Reshaping a minibinder against a biofilm growth-associated repressor

The binder covers a mostly helical surface of the biofilm growth-associated repressor from Kiritimatiellales. This surface joins helices and loops from the first half of the chain to a helix near its end, and mixes hydrophobic side chains with charged ones. The binder is a helical protein of 88 residues. All structures and binding effects described here come from computation, and none is measured in a laboratory.

Target sequence: MLIPMATKQTECALDKMAPEFVGQAADMLRLLAHPARLRIVDALNSMGELSVHAITEHLDIAQAATSQHLNQMRRVGLVKAERRGKEVWYSIADARPIALLNCLCNCCERNE

Starting binder: SNGAWAVGIIKIARRLARVAIAQAQDPGLSRRQKRIAIRAARIFIEITRDLAREYPDEWNRRTPDMSAEEMLELMDEYQRLVDEADRQ

Backbone model:
């Protein structure tokens, strides 16, 4: 649970996270700590939904690799797919891992 | 830029690796909780290594106090701590 924009040193309290939550954070970071996956998330967050071809144009990798990332992200529920004619469109299905990542980034910057 | 996100993730992963190692070493936690912490620490260490190897110039530019090479050495030390905790 995130605390409102307080200026306290322990706002995110990383050192007090339960081991089970630390384990969940590890799984989320493993999922998202890929340049391509973060760029996919950024594009979908900005534009709502995009076809596979549009996502590939944002990435500097082969379309097959783009599709593989999207399938893996879909399998774990981060994105969802909808077929529209001959193309498949993707959108964010679960924003909570992205929100957690943003909170963790902010806490790390404060403790540096 | 693509490198800026990497620096952010490295900082998170390094910090969380320290947290997870401390949990793995905590005699007050259950065996199951220590196994979770050990697994998490290994994940954070590998993320840190991978990104520091992939984006060393961006890291070095943004964090003059610690180079990417020094970060990889720190992760070697963290790996030794995790391995020791796992043997207990």
């Amino acid at each position: 649970m995130l605390i409102p924009m307080a200026t306290k040193q322990t706002e995110c309290a990383l050192d007090k996270m339960a081991p089970e939550f630390v384990g969940q954070a590890a799984d989320m970071l493993r999922l998202l700590a890929h340049p391509a996956r973060l760029r996919i998330v950024d594009a979908l967050n900005s534009m709502g939904e995009l076809s596979v071809h549009a996502i590939t144009e944002h990435l500097d990798i082969a379309q097959a690799a783009t599709s593989q990332h999207l399938n893996q992200m879909r399998r774990v529920g981060l994105v969802k797919a909808e077929r529209r004619g001959k193309e498949v469109w993707y959108s964010i299905a679960d924003a909570r891992p992205i929100a957690l990542l943003n909170c963790l980034c902010n806490c790390c910057e404060r403790n540096e | 830029s693509n490198g800026a996100w990497a620096v952010g993730i490295i900082k998170i992963a390094r910090r969380l690796a320290r947290v997870a190692i401390a949990q793995a070493q905590d005699p007050g936690l259950s065996r199951r909780q220590k196994r979770i912490a050990i697994r998490a620490a290994r994940i954070f260490i590998e993320i840190t290594r991978d990104l520091a190897r992939e984006y060393p110039d961006e890291w070095n530019r943004r964090t003059p106090d610690m180079s990417a090479e020094e970060m990889l050495e720190l992760m070697d030390e963290y790996q030794r701590l995790v391995d020791e905790a796992d043997r207990q």

Each step makes several mutations together in the parent, the best design so far, so an outcome belongs to the whole set. Mutated residues are always the binder's.

Which is predicted to bind more tightly, the starting design or a variant with Lys11→Met, Leu29→Ala and Phe44→Leu? Lys11 and Leu29 only graze the target, while Phe44, in the binder's second helix, covers target Val22, Ala25, Ala26 and Leu29. Neither; they look equivalent in the prediction, and the parent stays. Leu44 keeps only Ala26, Ala29 loses contact, and Met11 settles against target Cys107. The gain may offset the losses, or a smaller hydrophobic residue may suffice at 44.

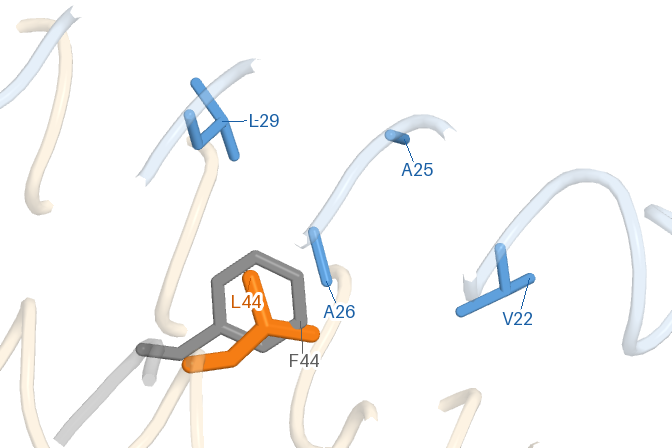
Phe44→Leu beside target Val22, Ala25, Ala26 and Leu29, with the old side chain gray, the new one orange and the target's residues blue. Dashes in these pictures mark polar contacts in a single prediction; only those that persist from model to model count as bonds in the text.

Is it true that Leu16→Glu, Arg39→Glu and Glu54→Ser would impair recognition? Leu16, in the first helix, rests on target Met17. Arg39, in the second, forms a salt bridge with target Asp27 while lying near target Arg30, and Glu54 has no lasting contact. True; predicted recognition suffers badly, and no reliable complex emerges. Glu16 probably brings a charge into hydrophobic surroundings, and Glu39 would face an acidic partner.

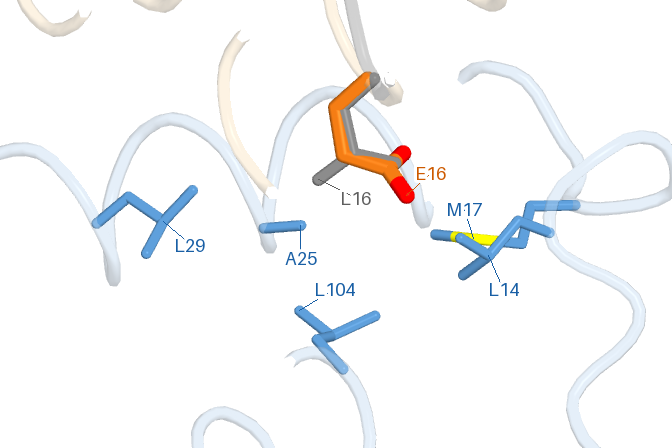
Leu16→Glu, overlaid on the parent's pose, near target Leu14, Met17, Leu29 and Leu104.

What happens to binding with Gln33→Val, Ile43→Met and Ile47→Val, all in the second helix? Gln33 touches target Pro19 and hydrogen-bonds to Glu20, Ile43 lies on target Ala26 and Arg30, and Ile47 on target Leu29 and Arg30. Predicted binding goes down. Met43 keeps both partners, but Val33 cannot make the hydrogen bond and the shorter Val47 meets only target Ala33. Binder Arg32 and Ile36 also let go of Glu20, suggesting that this helix sits less snugly.

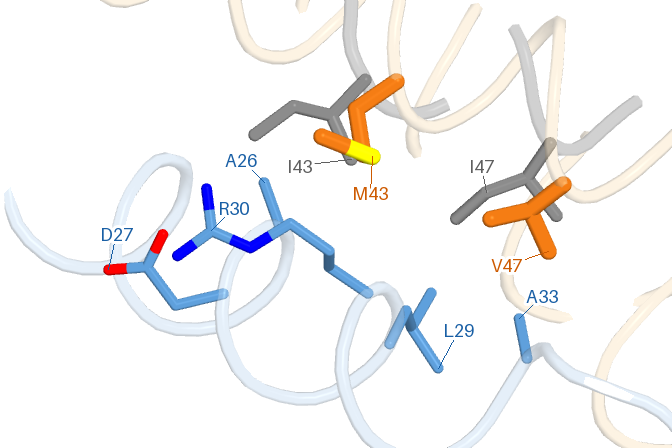
Ile43→Met and Ile47→Val with target Ala26, Leu29, Arg30 and Ala33.

Are Arg14→Ser, Arg15→Lys and Tyr55→Ile harmful or helpful? Arg15 lies against target Leu14 and Cys108 and pairs with Asp15, while Arg14 and Tyr55 just brush target Glu112 and Pro35. Neither, the prediction suggests, so the parent is kept. Lys15 preserves the packing without the salt bridge, and Ser14 and Ile55 stand clear. That bridge seems dispensable, although new contacts from binder Leu51 and Glu54 to Pro35 could be compensating.

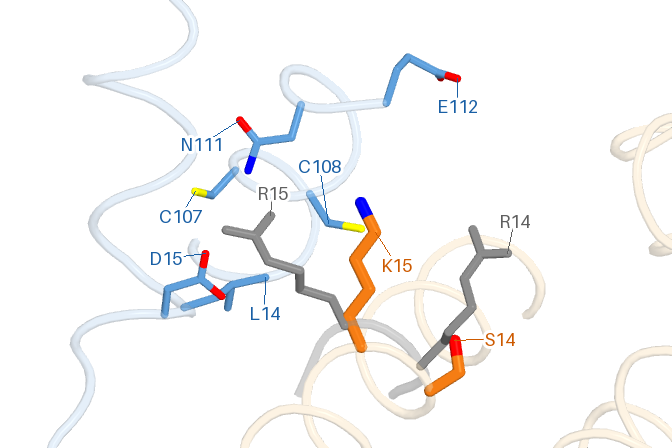
Arg15→Lys and Arg14→Ser near target Leu14, Asp15, Cys108 and Glu112.

Is the parent or a variant with Leu16→Arg, Val19→Ala and Phe44→Leu predicted to bind more tightly? Leu16 meets target Met17, Val19 lightly touches target Leu14, Asp15 and Val22, and Phe44 covers the patch from Val22 to Leu29. The prediction favors the parent by far; the variant finds no dependable placement. Leu44 was tolerated earlier, so suspicion falls on the other two. Charges of both signs at 16 have now accompanied a collapse, hinting at a hydrophobic site.

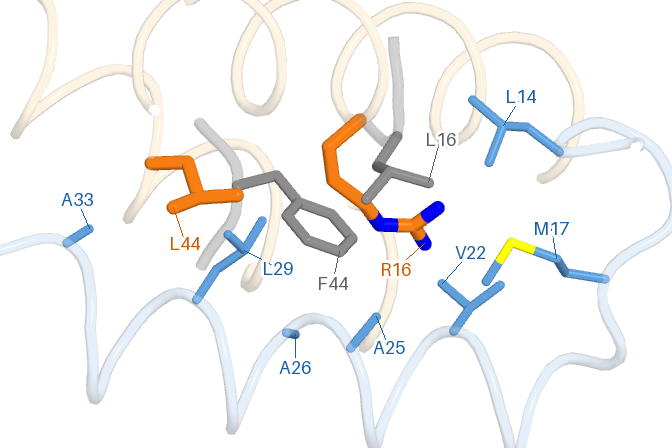
Phe44→Leu and Leu16→Arg, overlaid on the parent's pose, near target Met17, Val22, Ala26 and Leu29.

Would Arg14→Leu, Ala40→Arg and Tyr55→Leu impair recognition? Arg14 and Tyr55 are peripheral, whereas the small Ala40 sits directly on target Val22. Yes, predicted recognition is much weaker. Arg40 reaches target Val22, Gly23 and the backbone of Pro19, but the binder shifts, and its Gln23 loses a hydrogen bond to the target's Met17 backbone. Positions 14 and 55 have accepted other changes, so the likeliest cause is a long side chain where the helices approach closely.

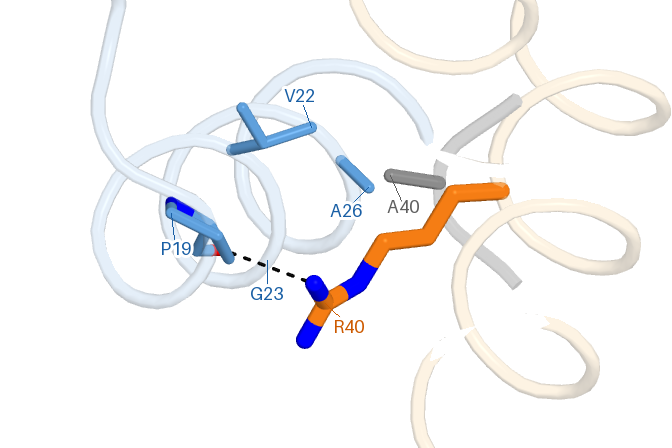
Ala40→Arg beside target Pro19, Val22, Gly23 and Ala26.

How does binding respond to Asn2→Asp, Leu51→Glu and Thr63→Ser? Asn2, at the start of the first helix, skims target Arg39, and the other two make no regular contact. Predicted binding goes up, and this variant becomes the parent. Asp2 packs against target Pro35 and forms a salt bridge with target Arg39. Glu51 grazes target Ala33 and Pro35, and Ser63 stays clear. The new charge pair is the most plausible contributor.

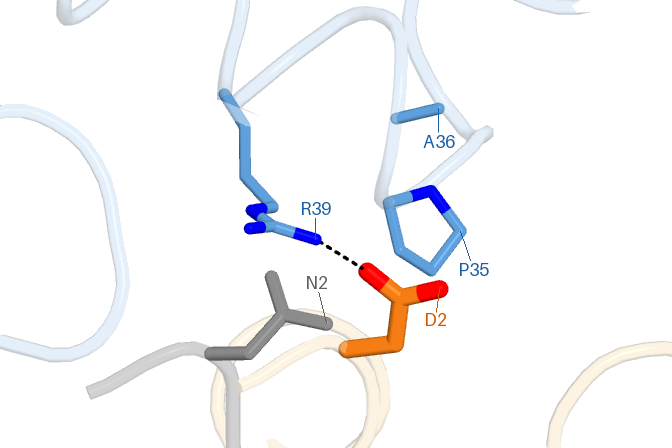
Asn2→Asp with target Pro35, Ala36 and Arg39.

Do Arg15→Glu, Ala20→Val, Ile36→Phe and Arg39→Phe help or harm? In this parent Arg15 lies on target Leu14 and Asn111, Ala20 just reaches target Val22, Ile36 leans on target Glu20, and Arg39 pairs with target Asp27. They are predicted to do great harm, leaving no convincing complex. Three larger hydrophobic groups may crowd the interface, Phe39 cannot pair with Asp27, and Glu15 could be repelled by target Asp15.

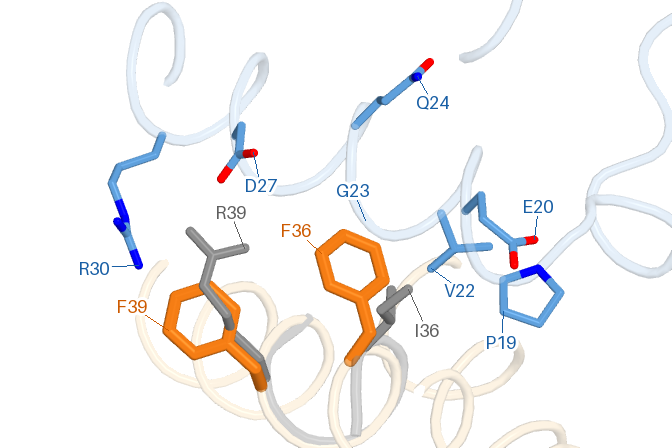
Ile36→Phe and Arg39→Phe, overlaid on the parent's pose, near target Glu20, Gly23, Asp27 and Arg30.

Which is expected to hold the target better, the parent or a variant with Ile9→Trp, Gln23→Met and Ile47→Trp? Ile9 meets target Ala33 and Leu38, and Ile47 meets target Leu29 and Ala33. Gln23 touches target Pro19 and hydrogen-bonds to the Met17 backbone. The prediction strongly favors the parent, and the variant's position is unresolved. Two tryptophans around Ala33 are probably too bulky, and methionine lacks glutamine's hydrogen-bond donor.

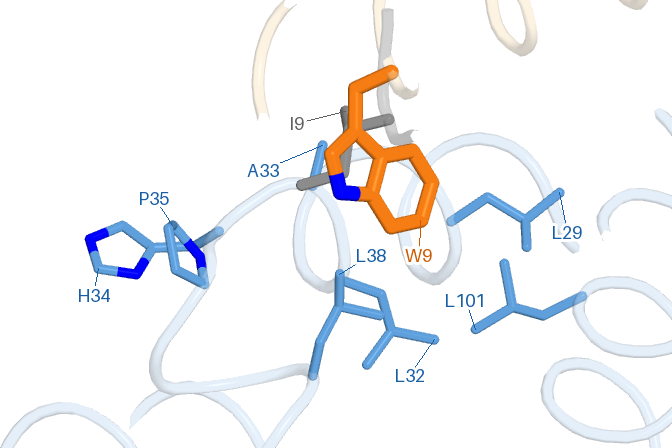
Ile9→Trp among target Leu29, Leu32, Ala33 and Leu38.

Is it true that Gly8→Leu, Asp26→Asn and Arg49→Gln would impair recognition? These residues lie in the first helix, the following loop and the second helix, and none has a steady target contact. Not true; predicted recognition improves, and all three are carried forward. Only Leu8 gains a partner, target Cys105. It probably fills a gap with hydrophobic surface, and leucine also favors a helix more than glycine does.

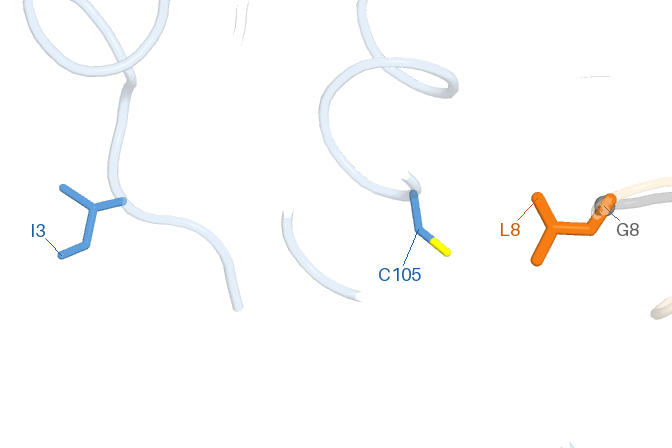
Gly8→Leu near target Ile3 and Cys105.

What becomes of binding with Ala6→Asp, Gln23→Glu, Ile36→Val and Ile43→Thr? Ala6 brushes target Pro35, Gln23 bonds to the target's Met17 backbone, Ile36 touches target Glu20, and Ile43 covers target Ala26 and Arg30. Predicted binding falls steeply, with no trustworthy pose. Charged glutamate cannot donate a hydrogen bond as glutamine can, the smaller residues at 36 and 43 offer less packing, and Asp6 adds a charge near proline. Any of these could matter.

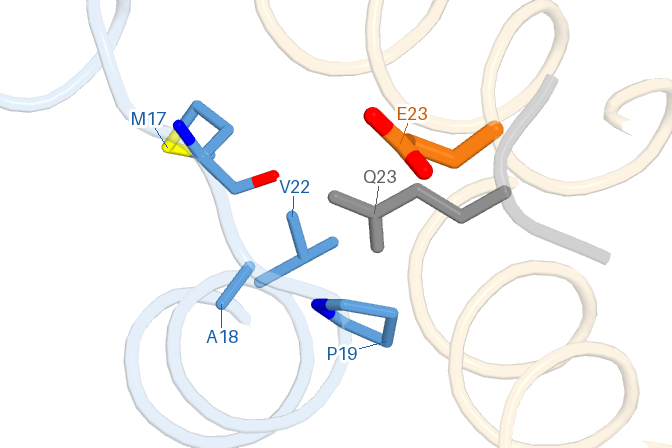
Gln23→Glu beside target Met17, Ala18, Pro19 and Val22.

Are Ile9→Phe, Ile12→Met and Ile43→Asp helpful or harmful? Ile9 now touches target Ala33, His34, Pro35 and Leu38, Ile12 touches target Leu104, Cys105 and Cys108, and Ile43 lies on target Ala26 and Arg30. Very harmful, according to the prediction. Phe9 trades His34 and Pro35 for target Leu29 and Leu32, and Met12 leaves both cysteines for Leu101 and Leu104. Asp43 gains a salt bridge to Arg30 but loses Ala26. Binder Trp5 also loses contacts, so the bridge apparently cannot repay the disturbed packing.

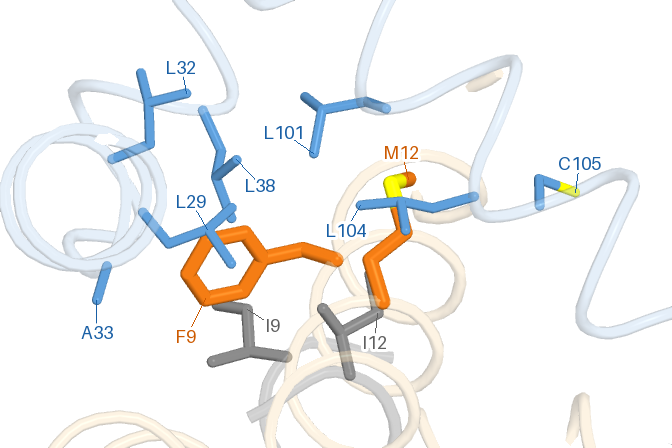
Ile9→Phe and Ile12→Met among target Leu29, Leu32, Leu38, Leu101 and Leu104.

Compared with the parent, is a variant with Asp2→Ile, Leu8→Met, Gln23→Trp and Phe44→Leu predicted to bind more tightly? Asp2 pairs with target Arg39, Leu8 meets target Cys105, Gln23 bonds to the target's Met17 backbone, and Phe44 spans its hydrophobic patch. No, the parent is far ahead in predicted binding. Met8 keeps Cys105, and Trp23 keeps the hydrogen bond while adding target Ala18. Ile2, however, packs without a salt bridge, Leu44 again reaches only Ala26, and binder Trp5 loses target Pro35 and Arg39. A looser start to the first helix may explain much of the drop.

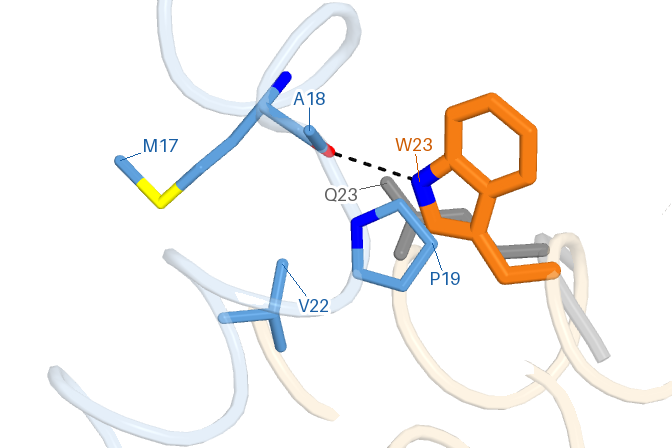
Gln23→Trp beside target Met17, Ala18, Pro19 and Val22.

Would recognition be impaired by Ala6→Asp, Ile36→Val and Phe44→Arg? Ala6 skims target Pro35, Ile36 rests on target Glu20, and Phe44 covers target Val22, Ala25, Ala26 and Leu29. Yes, severely in the prediction, which yields no reliable arrangement. Arg44 would put a charge on a nonpolar patch. The other two mutations appeared together in an earlier collapse, though, so they remain suspects.

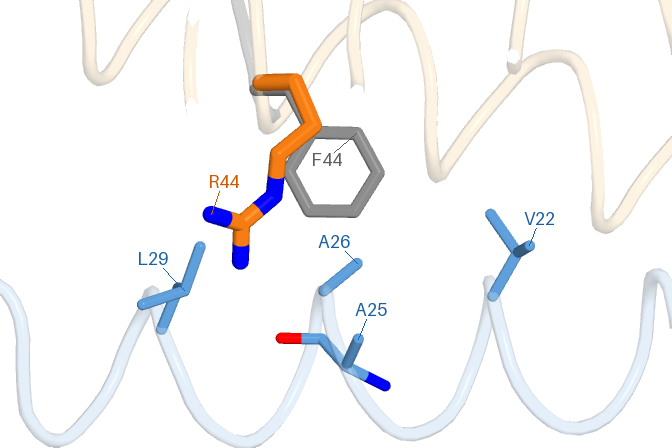
Phe44→Arg, overlaid on the parent's pose, near target Val22, Ala25, Ala26 and Leu29.

What happens to binding with Ala4→Pro, Trp5→Tyr, Arg14→His and Gln79→Ser? Only Trp5 is in steady contact, lying on target Pro35, Leu38, Arg39 and Asp42. Predicted binding rises, making this the new parent. Tyr5 keeps all four partners and adds a hydrogen bond to Asp42, although binder Ile12 loses target Leu104. The other three stay off the target. A ring tipped with a hydroxyl seems to suit this hydrophobic site with an acidic rim.

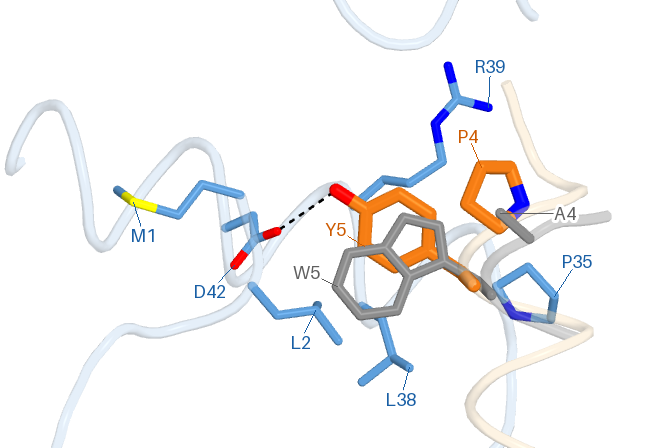
Trp5→Tyr and Ala4→Pro near target Pro35, Leu38, Arg39 and Asp42.

Is the set Asp2→Glu, Ile12→Val, Leu16→Ile and Ile47→Leu harmful or helpful? Asp2 holds target Pro35 and Arg39, Ile12 target Cys105 and Cys108, Leu16 target Met17 and Leu104, and Ile47 target Leu29 and Ala33. It is predicted to be very harmful. The binder shifts, Glu2 loses contact, Val12 keeps only Cys108, Ile16 swaps Met17 for target Leu14, and Leu47 keeps only Ala33. Binder Tyr5 slides toward target Val41 and Asn45. Every chemical class is preserved, so length and branching probably matter here.

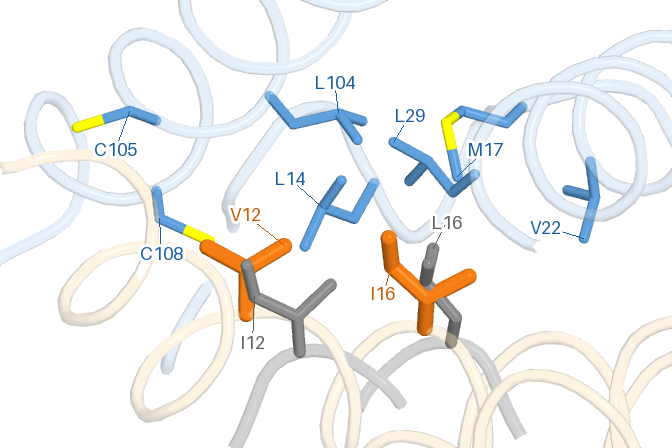
Leu16→Ile and Ile12→Val near target Leu14, Met17, Leu104, Cys105 and Cys108.

Which has the tighter predicted binding, the parent or a variant with Asp2→Phe, Phe44→Glu and Glu51→Leu? Asp2 pairs with target Arg39, Phe44 covers the patch around target Ala25, and Glu51 now rests on target Pro35. The parent does, by a wide predicted margin. Phe2 spreads over target Pro35, Ala36, Arg39 and Ile61 but cannot form the salt bridge. Glu44 retains only Ala26, and Leu51 hardly reaches the target. The lost pairing and a charge on the nonpolar patch are the likely costs.

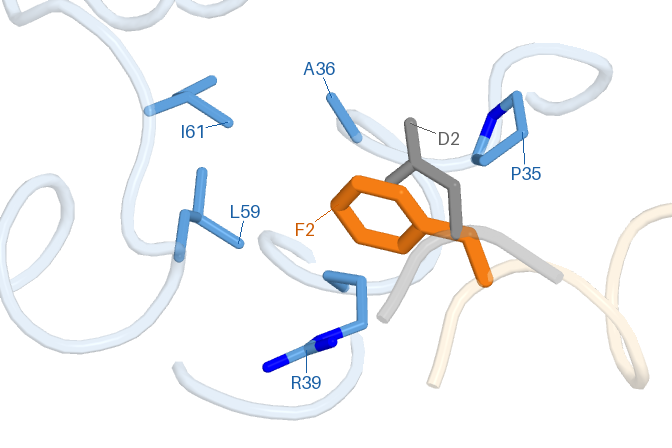
Asp2→Phe with target Pro35, Ala36, Arg39 and Ile61.

Is it true that Tyr5→Trp, Lys11→Arg and Ile12→Leu would impair recognition? Tyr5 packs around target Leu38 and hydrogen-bonds to Asp42, Lys11 grazes target Glu112, and Ile12 sits on target Cys105 and Cys108. True; predicted recognition drops sharply. The binder moves, Trp5 lodges among target Leu32, Leu38, Val41, Ile98 and Leu101, and binder Asp2 loses its salt bridge. Leu12 leaves Cys108 for target Leu14, Leu104 and Cys105, while Arg11 stands clear. Tryptophan served in earlier parents, so the problem may lie in its combination with Leu12 or other accumulated changes.

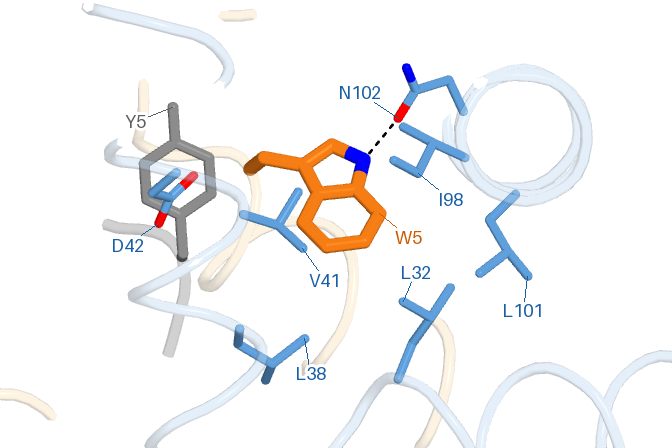
Tyr5→Trp, with the parent overlaid on the variant's pose, among target Leu32, Leu38, Val41, Asp42 and Leu101.

The best design overall is the parent that introduces Tyr5. It carries Asn2→Asp, Leu51→Glu and Thr63→Ser, then Gly8→Leu, Asp26→Asn and Arg49→Gln, then Ala4→Pro, Trp5→Tyr, Arg14→His and Gln79→Ser. It is predicted to bind far better than the start, with a confidently modelled interface.

Final binder: SDGPYAVLIIKIAHRLARVAIAQAQNPGLSRRQKRIAIRAARIFIEITQDEAREYPDEWNRRSPDMSAEEMLELMDEYSRLVDEADRQ

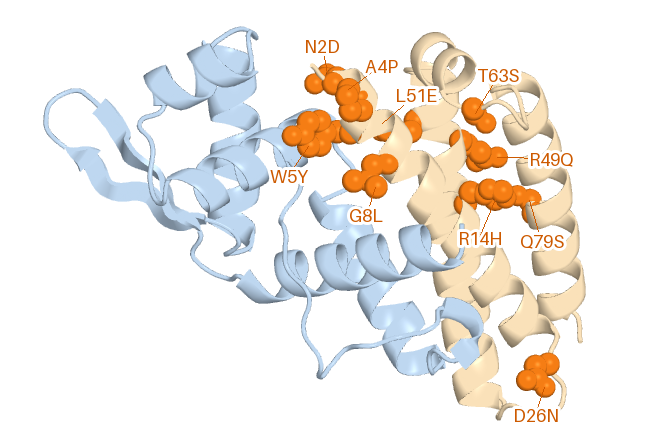
The whole final complex, with the target pale blue, the binder pale orange and side chains that differ from the start as orange spheres.

What does this target want from a binder? With the caveat that no mutation is tested alone, the predictions favor two helices with closely fitted hydrophobic side chains and polar anchors at the edges. On the first helix, they favor Asp2 paired with target Arg39, Tyr5 bonded to target Asp42, and Gln23 bonded to the target's Met17 backbone. Between these, binder Leu8, Ile9, Ile12 and Leu16 cover target Cys105, Leu38, Cys108 and Met17, respectively.

On the second helix, they favor Arg39 facing target Asp27, a small residue at 40 against target Val22, and hydrophobic Ile43, Phe44 and Ile47 across the stretch from target Val22 to Ala33. They disfavor sets that put charges at binder positions 16, 43 or 44, add bulk at 9, 40 or 47, or replace Asp2 or Ile12, even with close relatives. Extra contacts seem of little value when they pull the binder off its anchors.